Computed effects of side-chain substitutions in a two-helix minibinder against an FCD domain-containing protein

The target is an FCD domain-containing protein from unclassified Clostridioides; the chain used may be one domain of a longer protein. FCD domains are best known as the ligand-sensing part of many bacterial transcription regulators.

Target sequence: MFQIRSAIEEFCTFLITSQYKETRAVETISKLKYLLDKQKYILLGDKNLNSFAEYDTLFHTTIVSYAQNTEFDKMFNNYMYRIKKISSRFLVT
Starting binder, 66 residues: MDEETYIKFIKIFVEYEEFILDGIFKNPKLAIKAKKLAVELEKSMQEGKEDKIEKFEEELEKLKKE

Here is the predicted structure of the unmutated complex.
Amino acid sequence: MFQIRSAIEEFCTFLITSQYKETRAVETISKLKYLLDKQKYILLGDKNLNSFAEYDTLFHTTIVSYAQNTEFDKMFNNYMYRIKKISSRFLVT
Amino acid sequence: MDEETYIKFIKIFVEYEEFILDGIFKNPKLAIKAKKLAVELEKSMQEGKEDKIEKFEEELEKLKKE
């Protein structure tokens, strides 16, 4: 699973970087910067790990969705759901 | 893994994400290399391998100097 995820994210990152002047890539990069800023804000403030995990999921999903490949989306959504659930467990006391 | 250790992991992870986004316009090969390391970092975080944090910090510093 991690090897497949790594390959998909690396490929999608390559697509974004190779097409960085195109309108869709510019929009994707802007969304990624927004998501990163939200994560940074959480870490400087209340450190709400559930909120962090939600933005982390969106960050990775946004990268993968750039390829416009529904099979990538399906594989990644199932994987990211598991990651989000694990992160939430560390916040339950 | 305790919350303090988990926060240390996600702080270095965010630094990787920032480096990747900064590199998209300037050095795509470095951005891709950093993405591979960031995925390995997440794997180490899920496995609770807290002793790997320093390695990932050192690798990021190496990337910044390339």

The target site is built mostly from helices, with Y20 and K47 contributed by loops. Greasy side chains, among them F14, I29, L32, L36, L43, F52, F59 and F90, form much of its surface. Charged groups are interspersed: E9, E10 and D56 are acidic, while R5, K33, K40 and K47 are basic. The binder lays two helices on this surface. In the starting model, helix 1 runs from the neighbourhood of F90 and L49, past L43 and F52, to L32, I29 and Y20. Helix 2 starts near T17 and passes F14, E9 and E10 before reaching R5 and F2. All structures and binding outcomes below were computed, and however plausible they look, none has been measured.

Round 1. Three substitutions were made in the starting design: E17->D + P28->Y + E42->P. In helix 1, E17 lay against target F59 with its negative charge close to that of D56. P28, at the start of helix 2, touched T17. Further along helix 2, E42 formed a salt bridge with R5 and a hydrogen bond with H60. With E17->D + P28->Y + E42->P, the overall complex was predicted to be more loosely bound, and the starting design was retained. D17 and Y28 kept their predecessors' contacts, but P42 touched only F2. Loss of the charge pairing with R5 probably contributed, although the three changes were not separated.

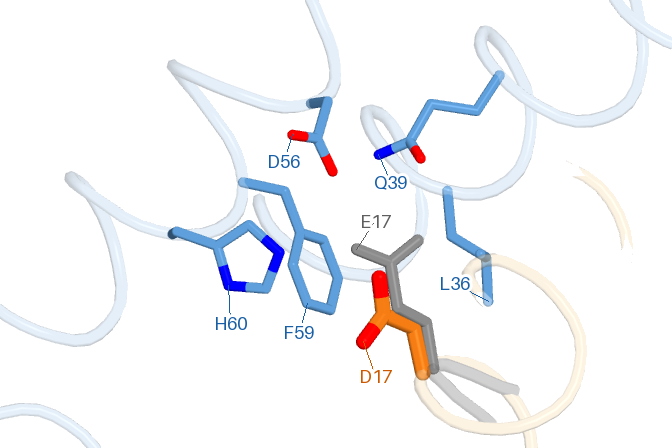
Close-up of E17->D with target residues L36, Q39, D56, F59 and H60; the old side chain is gray, the new one orange and the target blue. The close-ups each come from a single predicted structure, whose polar contacts are dashed; some don't hold up in repeat predictions, and the text doesn't count them.

Round 2. The next set was M1->E + E42->D + Q46->L. M1, in the loop before helix 1, touched F90; E42 paired with R5 and hydrogen-bonded to H60; Q46, in helix 2, rested on F2. With M1->E + E42->D + Q46->L applied, binding to the target was presumably maintained, at about the same level, and the set was not carried forward. E1 had no steady contact, D42 kept the salt bridge with R5, and L46 reached both F2 and I86. The added greasy contact may have offset what was lost at the other positions.

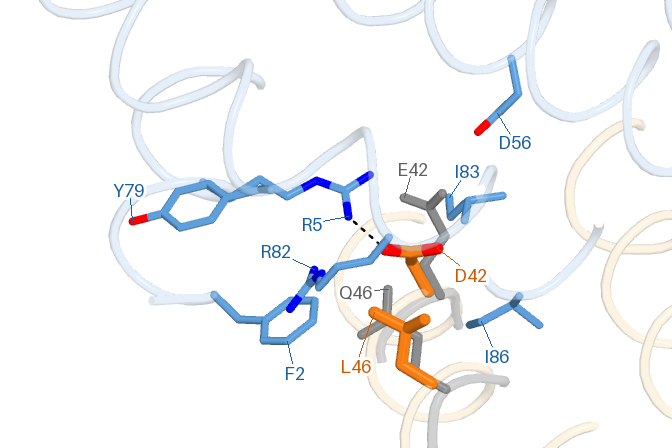
Close-up of E42->D and Q46->L with target residues F2, R5, D56, Y79, R82, I83 and I86.

Round 3. Two helix 1 positions changed together: E3->G + L21->S. E3 had only a marginal contact with L49, whereas L21 was buried among L32, K33, L36 and F59. Bearing the E3->G + L21->S substitutions, the binder was predicted to bind the target less strongly, so the starting design still stood. G3 touched nothing steadily, and S21 made only faint contact with I29, L32 and K33. A small polar serine probably fills this greasy pocket poorly, though the effect of E3->G was not isolated.

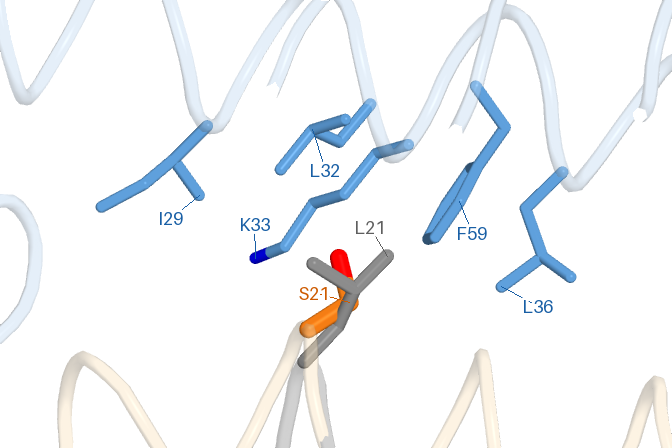
Close-up of L21->S with target residues I29, L32, K33, L36 and F59.

Round 4. A single substitution, K35->M, was made in helix 2. K35 lay against E9 and formed a salt bridge with it. K35->M was predicted to improve binding, and it became the best design so far. M35 touched both E9 and E10 without any charge pairing. The contacts do not show why giving up a salt bridge should help; one possibility is that the lysine's charge cost more to bury than the pairing returned.

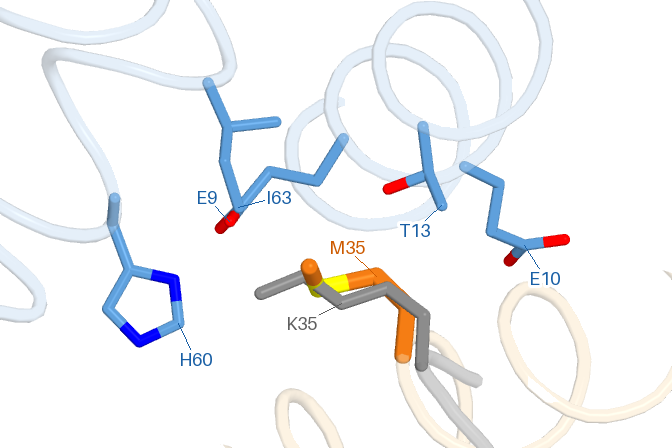
Close-up of K35->M with target residues E9, E10, T13, H60 and I63.

Round 5. With M35 in place, F25->L + A31->Q was tried. F25, near the end of helix 1, packed against I29; A31, early in helix 2, had a slight contact with T13. Were the binder to take on F25->L + A31->Q, the predicted result would be a large loss of binding, and neither change was kept. L25 touched Y20 instead of I29, while Q31 gained contact with T13 and a hydrogen bond to T17. Elsewhere, I32 lost E10 and T13. The larger, polar glutamine may have disturbed the packing around it, but the two changes cannot be told apart.

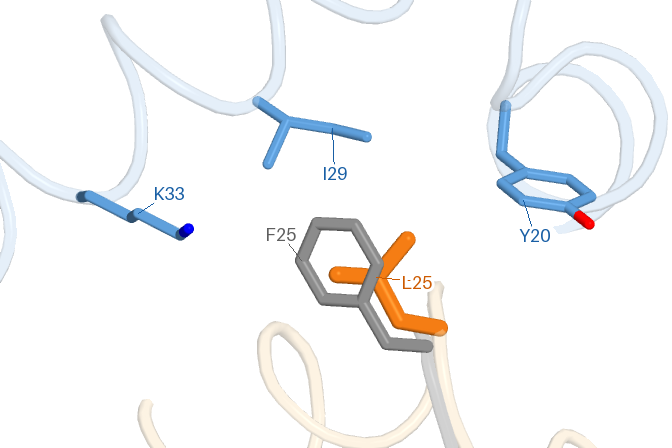
Close-up of F25->L with target residues Y20, I29 and K33.

Round 6. Only K43->R was tried, in helix 2, where K43 touched F2. Predicted affinity for the K43->R variant stayed about the same, and K43 was retained. R43 rested on F2 just as the lysine had. Both are long, positively charged side chains, which probably explains the small difference.

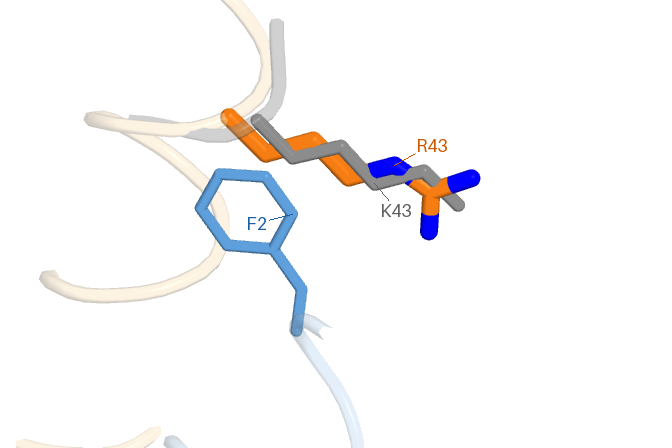
Close-up of K43->R with target residue F2.

Round 7. The substitutions were Y6->F + L21->A + K43->E. Near the start of helix 1, Y6 lay among L49, I83 and F90; L21 packed against L32, K33 and L36; K43 touched F2. With Y6->F + L21->A + K43->E, the overall complex again seemed more loosely bound in the prediction, and the best design so far was unchanged. F6 kept L49 and F90, E43 kept F2, but A21 had only weak contact with I29 and K33. Alanine is probably too small for this pocket, though the loss cannot be assigned to it alone.

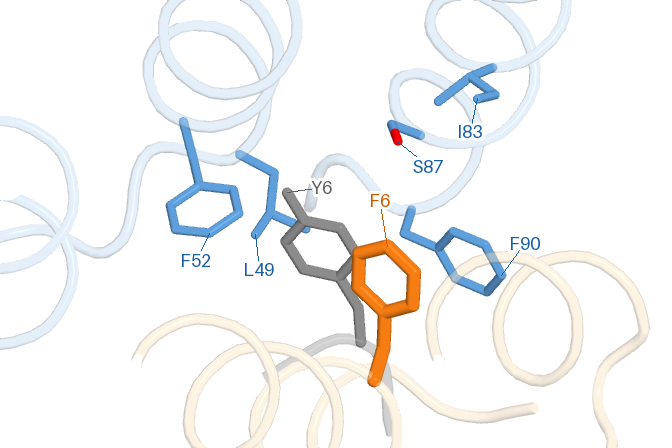
Close-up of Y6->F with target residues L49, F52, I83, S87 and F90.

Round 8. M35->I was tested alone. M35 in helix 2 touched E9 and E10. With M35->I applied, binding to the target was presumably reduced, and M35 stayed. I35 touched the same two glutamates, so its direct contacts do not explain the loss. The shorter, branched isoleucine may simply fit less well than the flexible methionine.

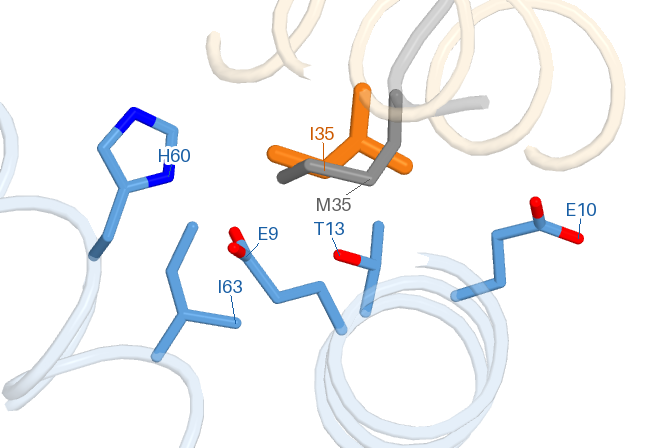
Close-up of M35->I with target residues E9, E10, T13, H60 and I63.

Round 9. The set was I24->D + M35->Y + Q46->M. I24, toward the end of helix 1, sat against I16, T17 and I29. M35 touched E9 and E10, and Q46 contacted F2 and I86 while hydrogen-bonding to the backbone of Y81. Bearing the I24->D + M35->Y + Q46->M substitutions, the binder was predicted to bind the target less strongly, and none was adopted. D24 formed a salt bridge with K33, Y35 hydrogen-bonded to E9 and H60, and M46 touched F2 and I83. These new polar contacts did not rescue the set; placing a charge where I24 had greasy neighbours is a likely cost.

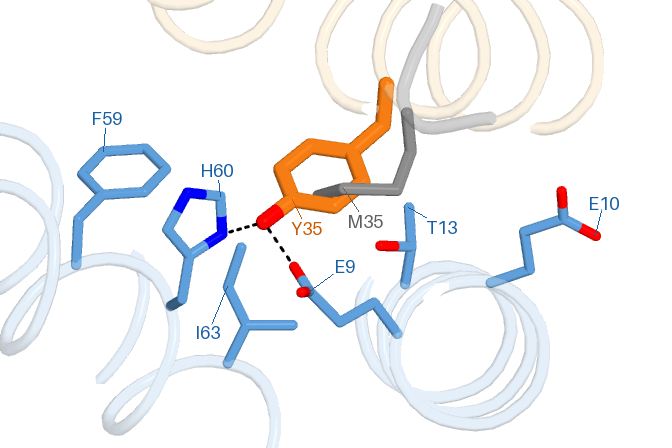
Close-up of M35->Y with target residues E9, E10, T13, F59, H60 and I63.

Round 10. I32->F was made alone. I32, early in helix 2, packed against E10, T13 and F14. I32->F was predicted to weaken binding severely, and I32 was kept. F32 touched only E10, losing T13 and F14. The aromatic ring is probably too bulky for the space the isoleucine had filled.

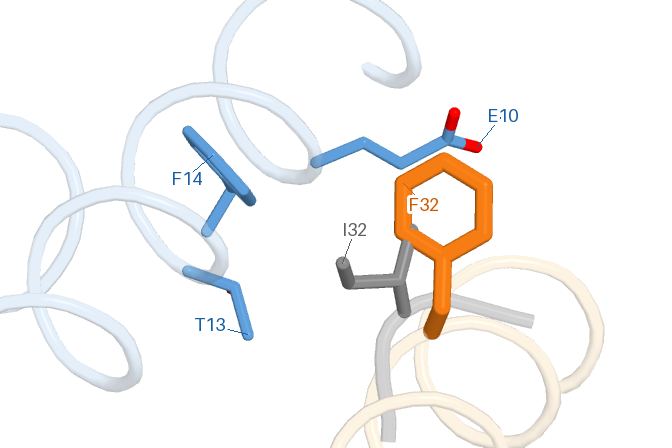
Close-up of I32->F with target residues E10, T13 and F14.

Round 11. Three helix 1 positions changed: E3->F + E17->H + F25->M. E3 had no steady contact. E17 hydrogen-bonded to Q39 and touched F59, but its negative charge sat near D56. F25 packed against I29. Were the binder to take on E3->F + E17->H + F25->M, the predicted result would be an improvement in binding, and all three were carried forward. F3 touched K47, M25 touched Y20, and H17 hydrogen-bonded to Q39, D56 and H60 while resting on L36 and F59. Removing the like charge beside D56 is a plausible contributor, but the gain belongs to the set.

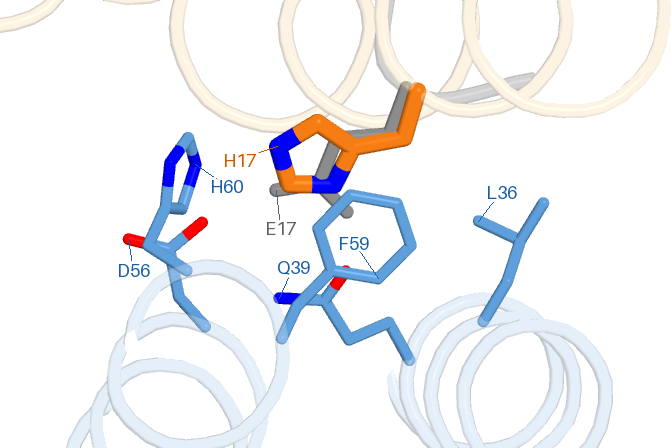
Close-up of E17->H with target residues L36, Q39, D56, F59 and H60.

Round 12. I10->P was tried alone on this new best design. I10, in the first half of helix 1, packed against L43 and F52. Predicted affinity for the I10->P variant went down, and I10 was retained. P10 still touched L43 and F52, and L49 as well, but L21 lost L36 and F59. Proline fits poorly inside a helix, so a disturbed helix 1 is the likelier cause than any missing contact at position 10.

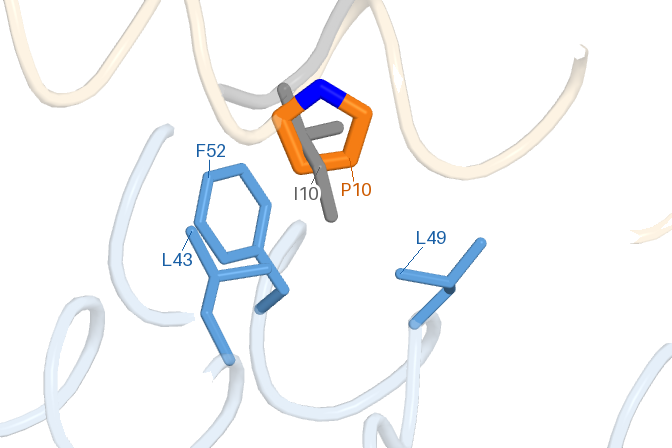
Close-up of I10->P with target residues L43, L49 and F52.

Round 13. The set was K11->G + E18->Q + A31->S. K11 touched L43, E18 formed a salt bridge with K40 and lay against L36, and A31 had slight contacts with T13 and T17. With K11->G + E18->Q + A31->S, the overall complex seemed about as tightly bound in the prediction, and the set was not carried forward. G11 had only a trace of contact with L43, S31 behaved like the alanine, and Q18 kept L36 while exchanging the salt bridge for a hydrogen bond to K40. That remaining polar link may be enough here, though the changes could also have offset one another.

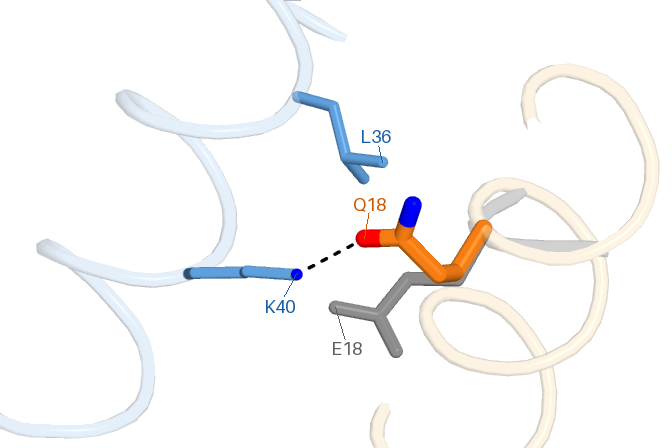
Close-up of E18->Q with target residues L36 and K40.

Round 14. Two helix 1 substitutions were paired: I10->N + L21->I. I10 packed against L43 and F52, while L21 filled the pocket of L32, K33, L36 and F59. With I10->N + L21->I applied, binding to the target was presumably enhanced, and both changes entered the best design so far. N10 kept F52 but not L43; I21 kept all of the leucine's neighbours. Nearby, V14 gained L36 and Q39. Isoleucine is close to leucine in size and greasiness, which may be why the pocket stayed filled, but the contacts do not show which substitution brought the gain.

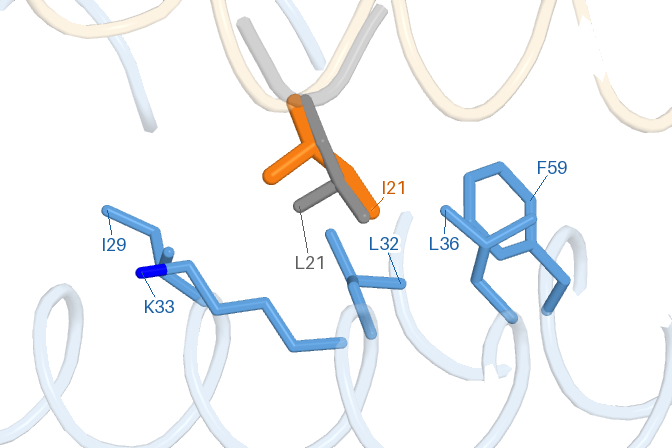
Close-up of L21->I with target residues I29, L32, K33, L36 and F59.

Round 15. The set was I24->V + A31->V + E42->D. I24 packed against I16, T17 and I29; A31 made a slight contact with T13; E42 held a salt bridge with R5, hydrogen-bonded to Y79 and touched F2. Bearing the I24->V + A31->V + E42->D substitutions, the binder was predicted to bind the target far less strongly, and none was kept. V24 lost I16, V31 gained little, and D42 kept only the salt bridge. The shorter side chains at positions 24 and 42 probably reached less of the target, but such modest changes do not fully explain so large a drop.

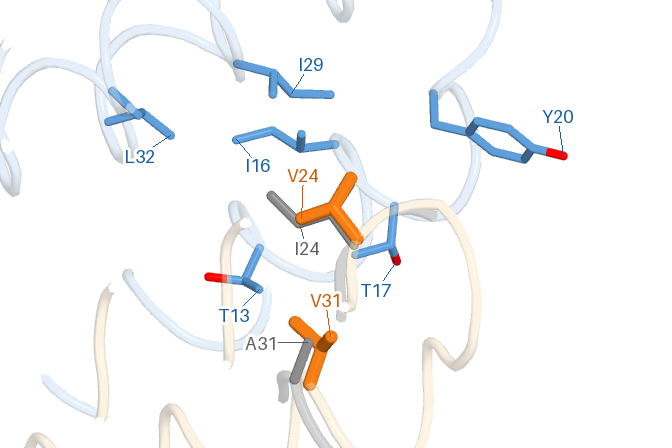
Close-up of I24->V and A31->V with target residues T13, I16, T17, Y20, I29 and L32.

Round 16. K11->I + I24->E was tried next. K11 touched L43, and I24 again sat against I16, T17 and I29. K11->I + I24->E was predicted to weaken binding severely, leaving the best design so far in place. I11 had only a faint contact with L43, and E24 had no steady contact at all. A charged side chain is poorly suited to the greasy surroundings of position 24, the likelier source of the loss, though the pair was not split.

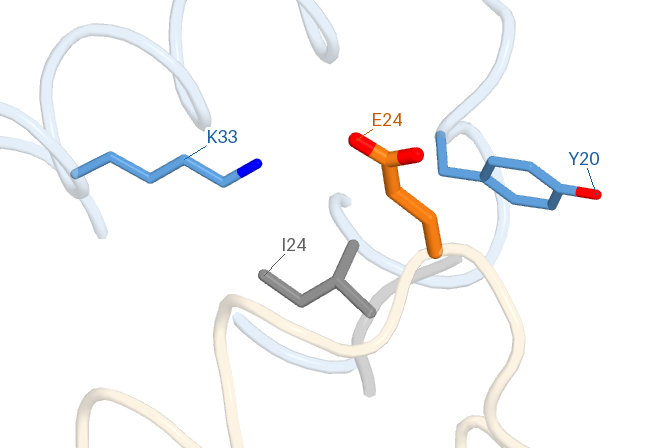
Close-up of I24->E with target residues Y20 and K33, the old binder laid onto the new pose.

Round 17. K43->R was tested again, now in the improved background, where K43 still touched F2. Were the binder to take on K43->R, the predicted result would be essentially no change in binding, and the lysine stayed. R43 made the same contact with F2, consistent with the similar length and equal charge of the two side chains.

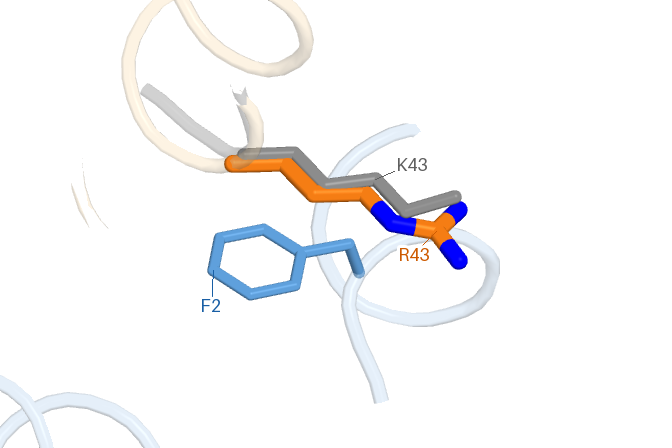
Close-up of K43->R with target residue F2, in the later background.

Round 18. The set was Y6->F + M35->F + K43->E. Y6 touched L49 and F90, M35 lay against E9, H60 and I63, and K43 touched F2. Predicted affinity for the Y6->F + M35->F + K43->E variant went down sharply, and the set was dropped. F6 gained I86 and S87, F35 exchanged H60 for T13, and E43 kept F2. H17 lost its hydrogen bonds to Q39 and D56. The rigid ring at position 35 may fit less well than methionine, but the individual shares are unknown.

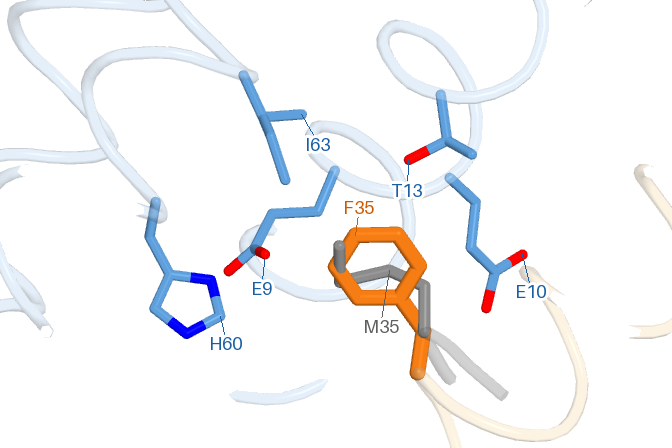
Close-up of M35->F with target residues E9, E10, T13, H60 and I63.

Round 19. The substitutions were K11->L + I32->M + K36->R. K11 touched L43; I32 packed against E10, T13 and F14; K36, in helix 2, lay against E10. With K11->L + I32->M + K36->R, the overall complex seemed about as tightly bound in the prediction, and the set was not carried forward. L11 kept L43, R36 kept E10, and M32 kept only F14. These are fairly conservative exchanges in size or charge, which may be why the combined effect was small.

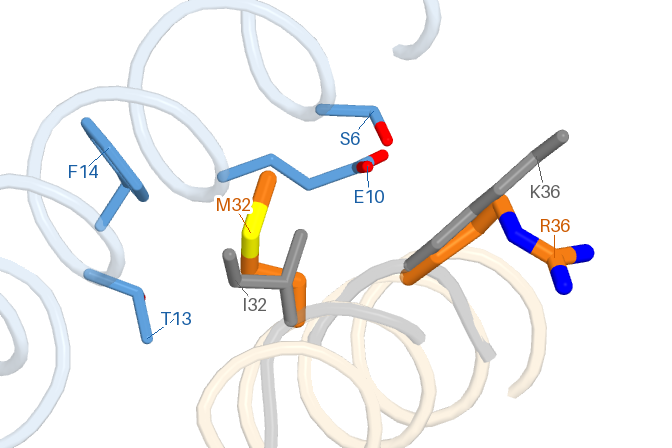
Close-up of I32->M and K36->R with target residues S6, E10, T13 and F14.

The best design overall was the one reached in round 14. It carries E3->F, I10->N, E17->H, L21->I, F25->M and K35->M, and it was predicted to bind far better than the starting design.

Final binder sequence: MDFETYIKFNKIFVEYHEFIIDGIMKNPKLAIKAMKLAVELEKSMQEGKEDKIEKFEEELEKLKKE

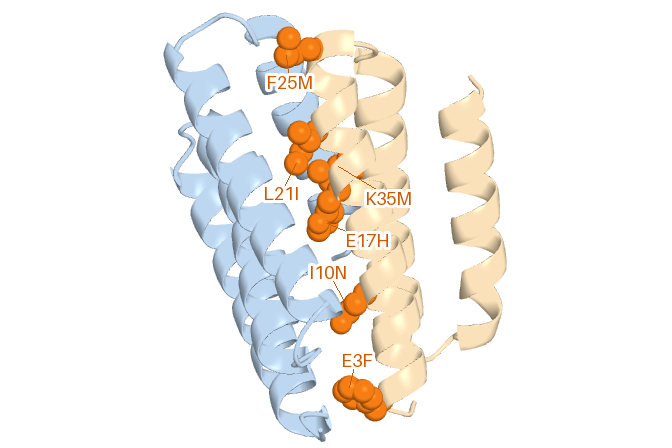
The whole final complex, with the target pale blue, the binder pale orange and the side chains that differ from the start shown as orange spheres.

What the predictions favor for this target is a greasy core on helix 1 edged with well-matched polar groups. Position 21 wants a leucine or isoleucine among L32, K33, L36 and F59; serine and alanine appeared only in losing sets. Position 24 favors isoleucine against I16, T17 and I29; valine, aspartate and glutamate all came in losing sets, so acids there look especially unwise. Position 32 suits isoleucine. Phenylalanine alone was very costly, while methionine was tolerated within a neutral set.

At position 35, a flexible methionine beat lysine and isoleucine in direct tests, and the aromatic replacements appeared only in losing sets. At position 17, histidine came with a gain and can hydrogen-bond near D56, where an acid places like charges together. Position 42 is best left as glutamate facing R5: aspartate gave one neutral and one losing set, and proline a losing one. Position 18 should keep a polar partner for K40, and position 43 accepts lysine or arginine equally, whereas glutamate there appeared only in losing sets. Proline at position 10, within helix 1, should be avoided. Asparagine at 10, phenylalanine at 3 and methionine at 25 came with gains, but their separate worth remains untested.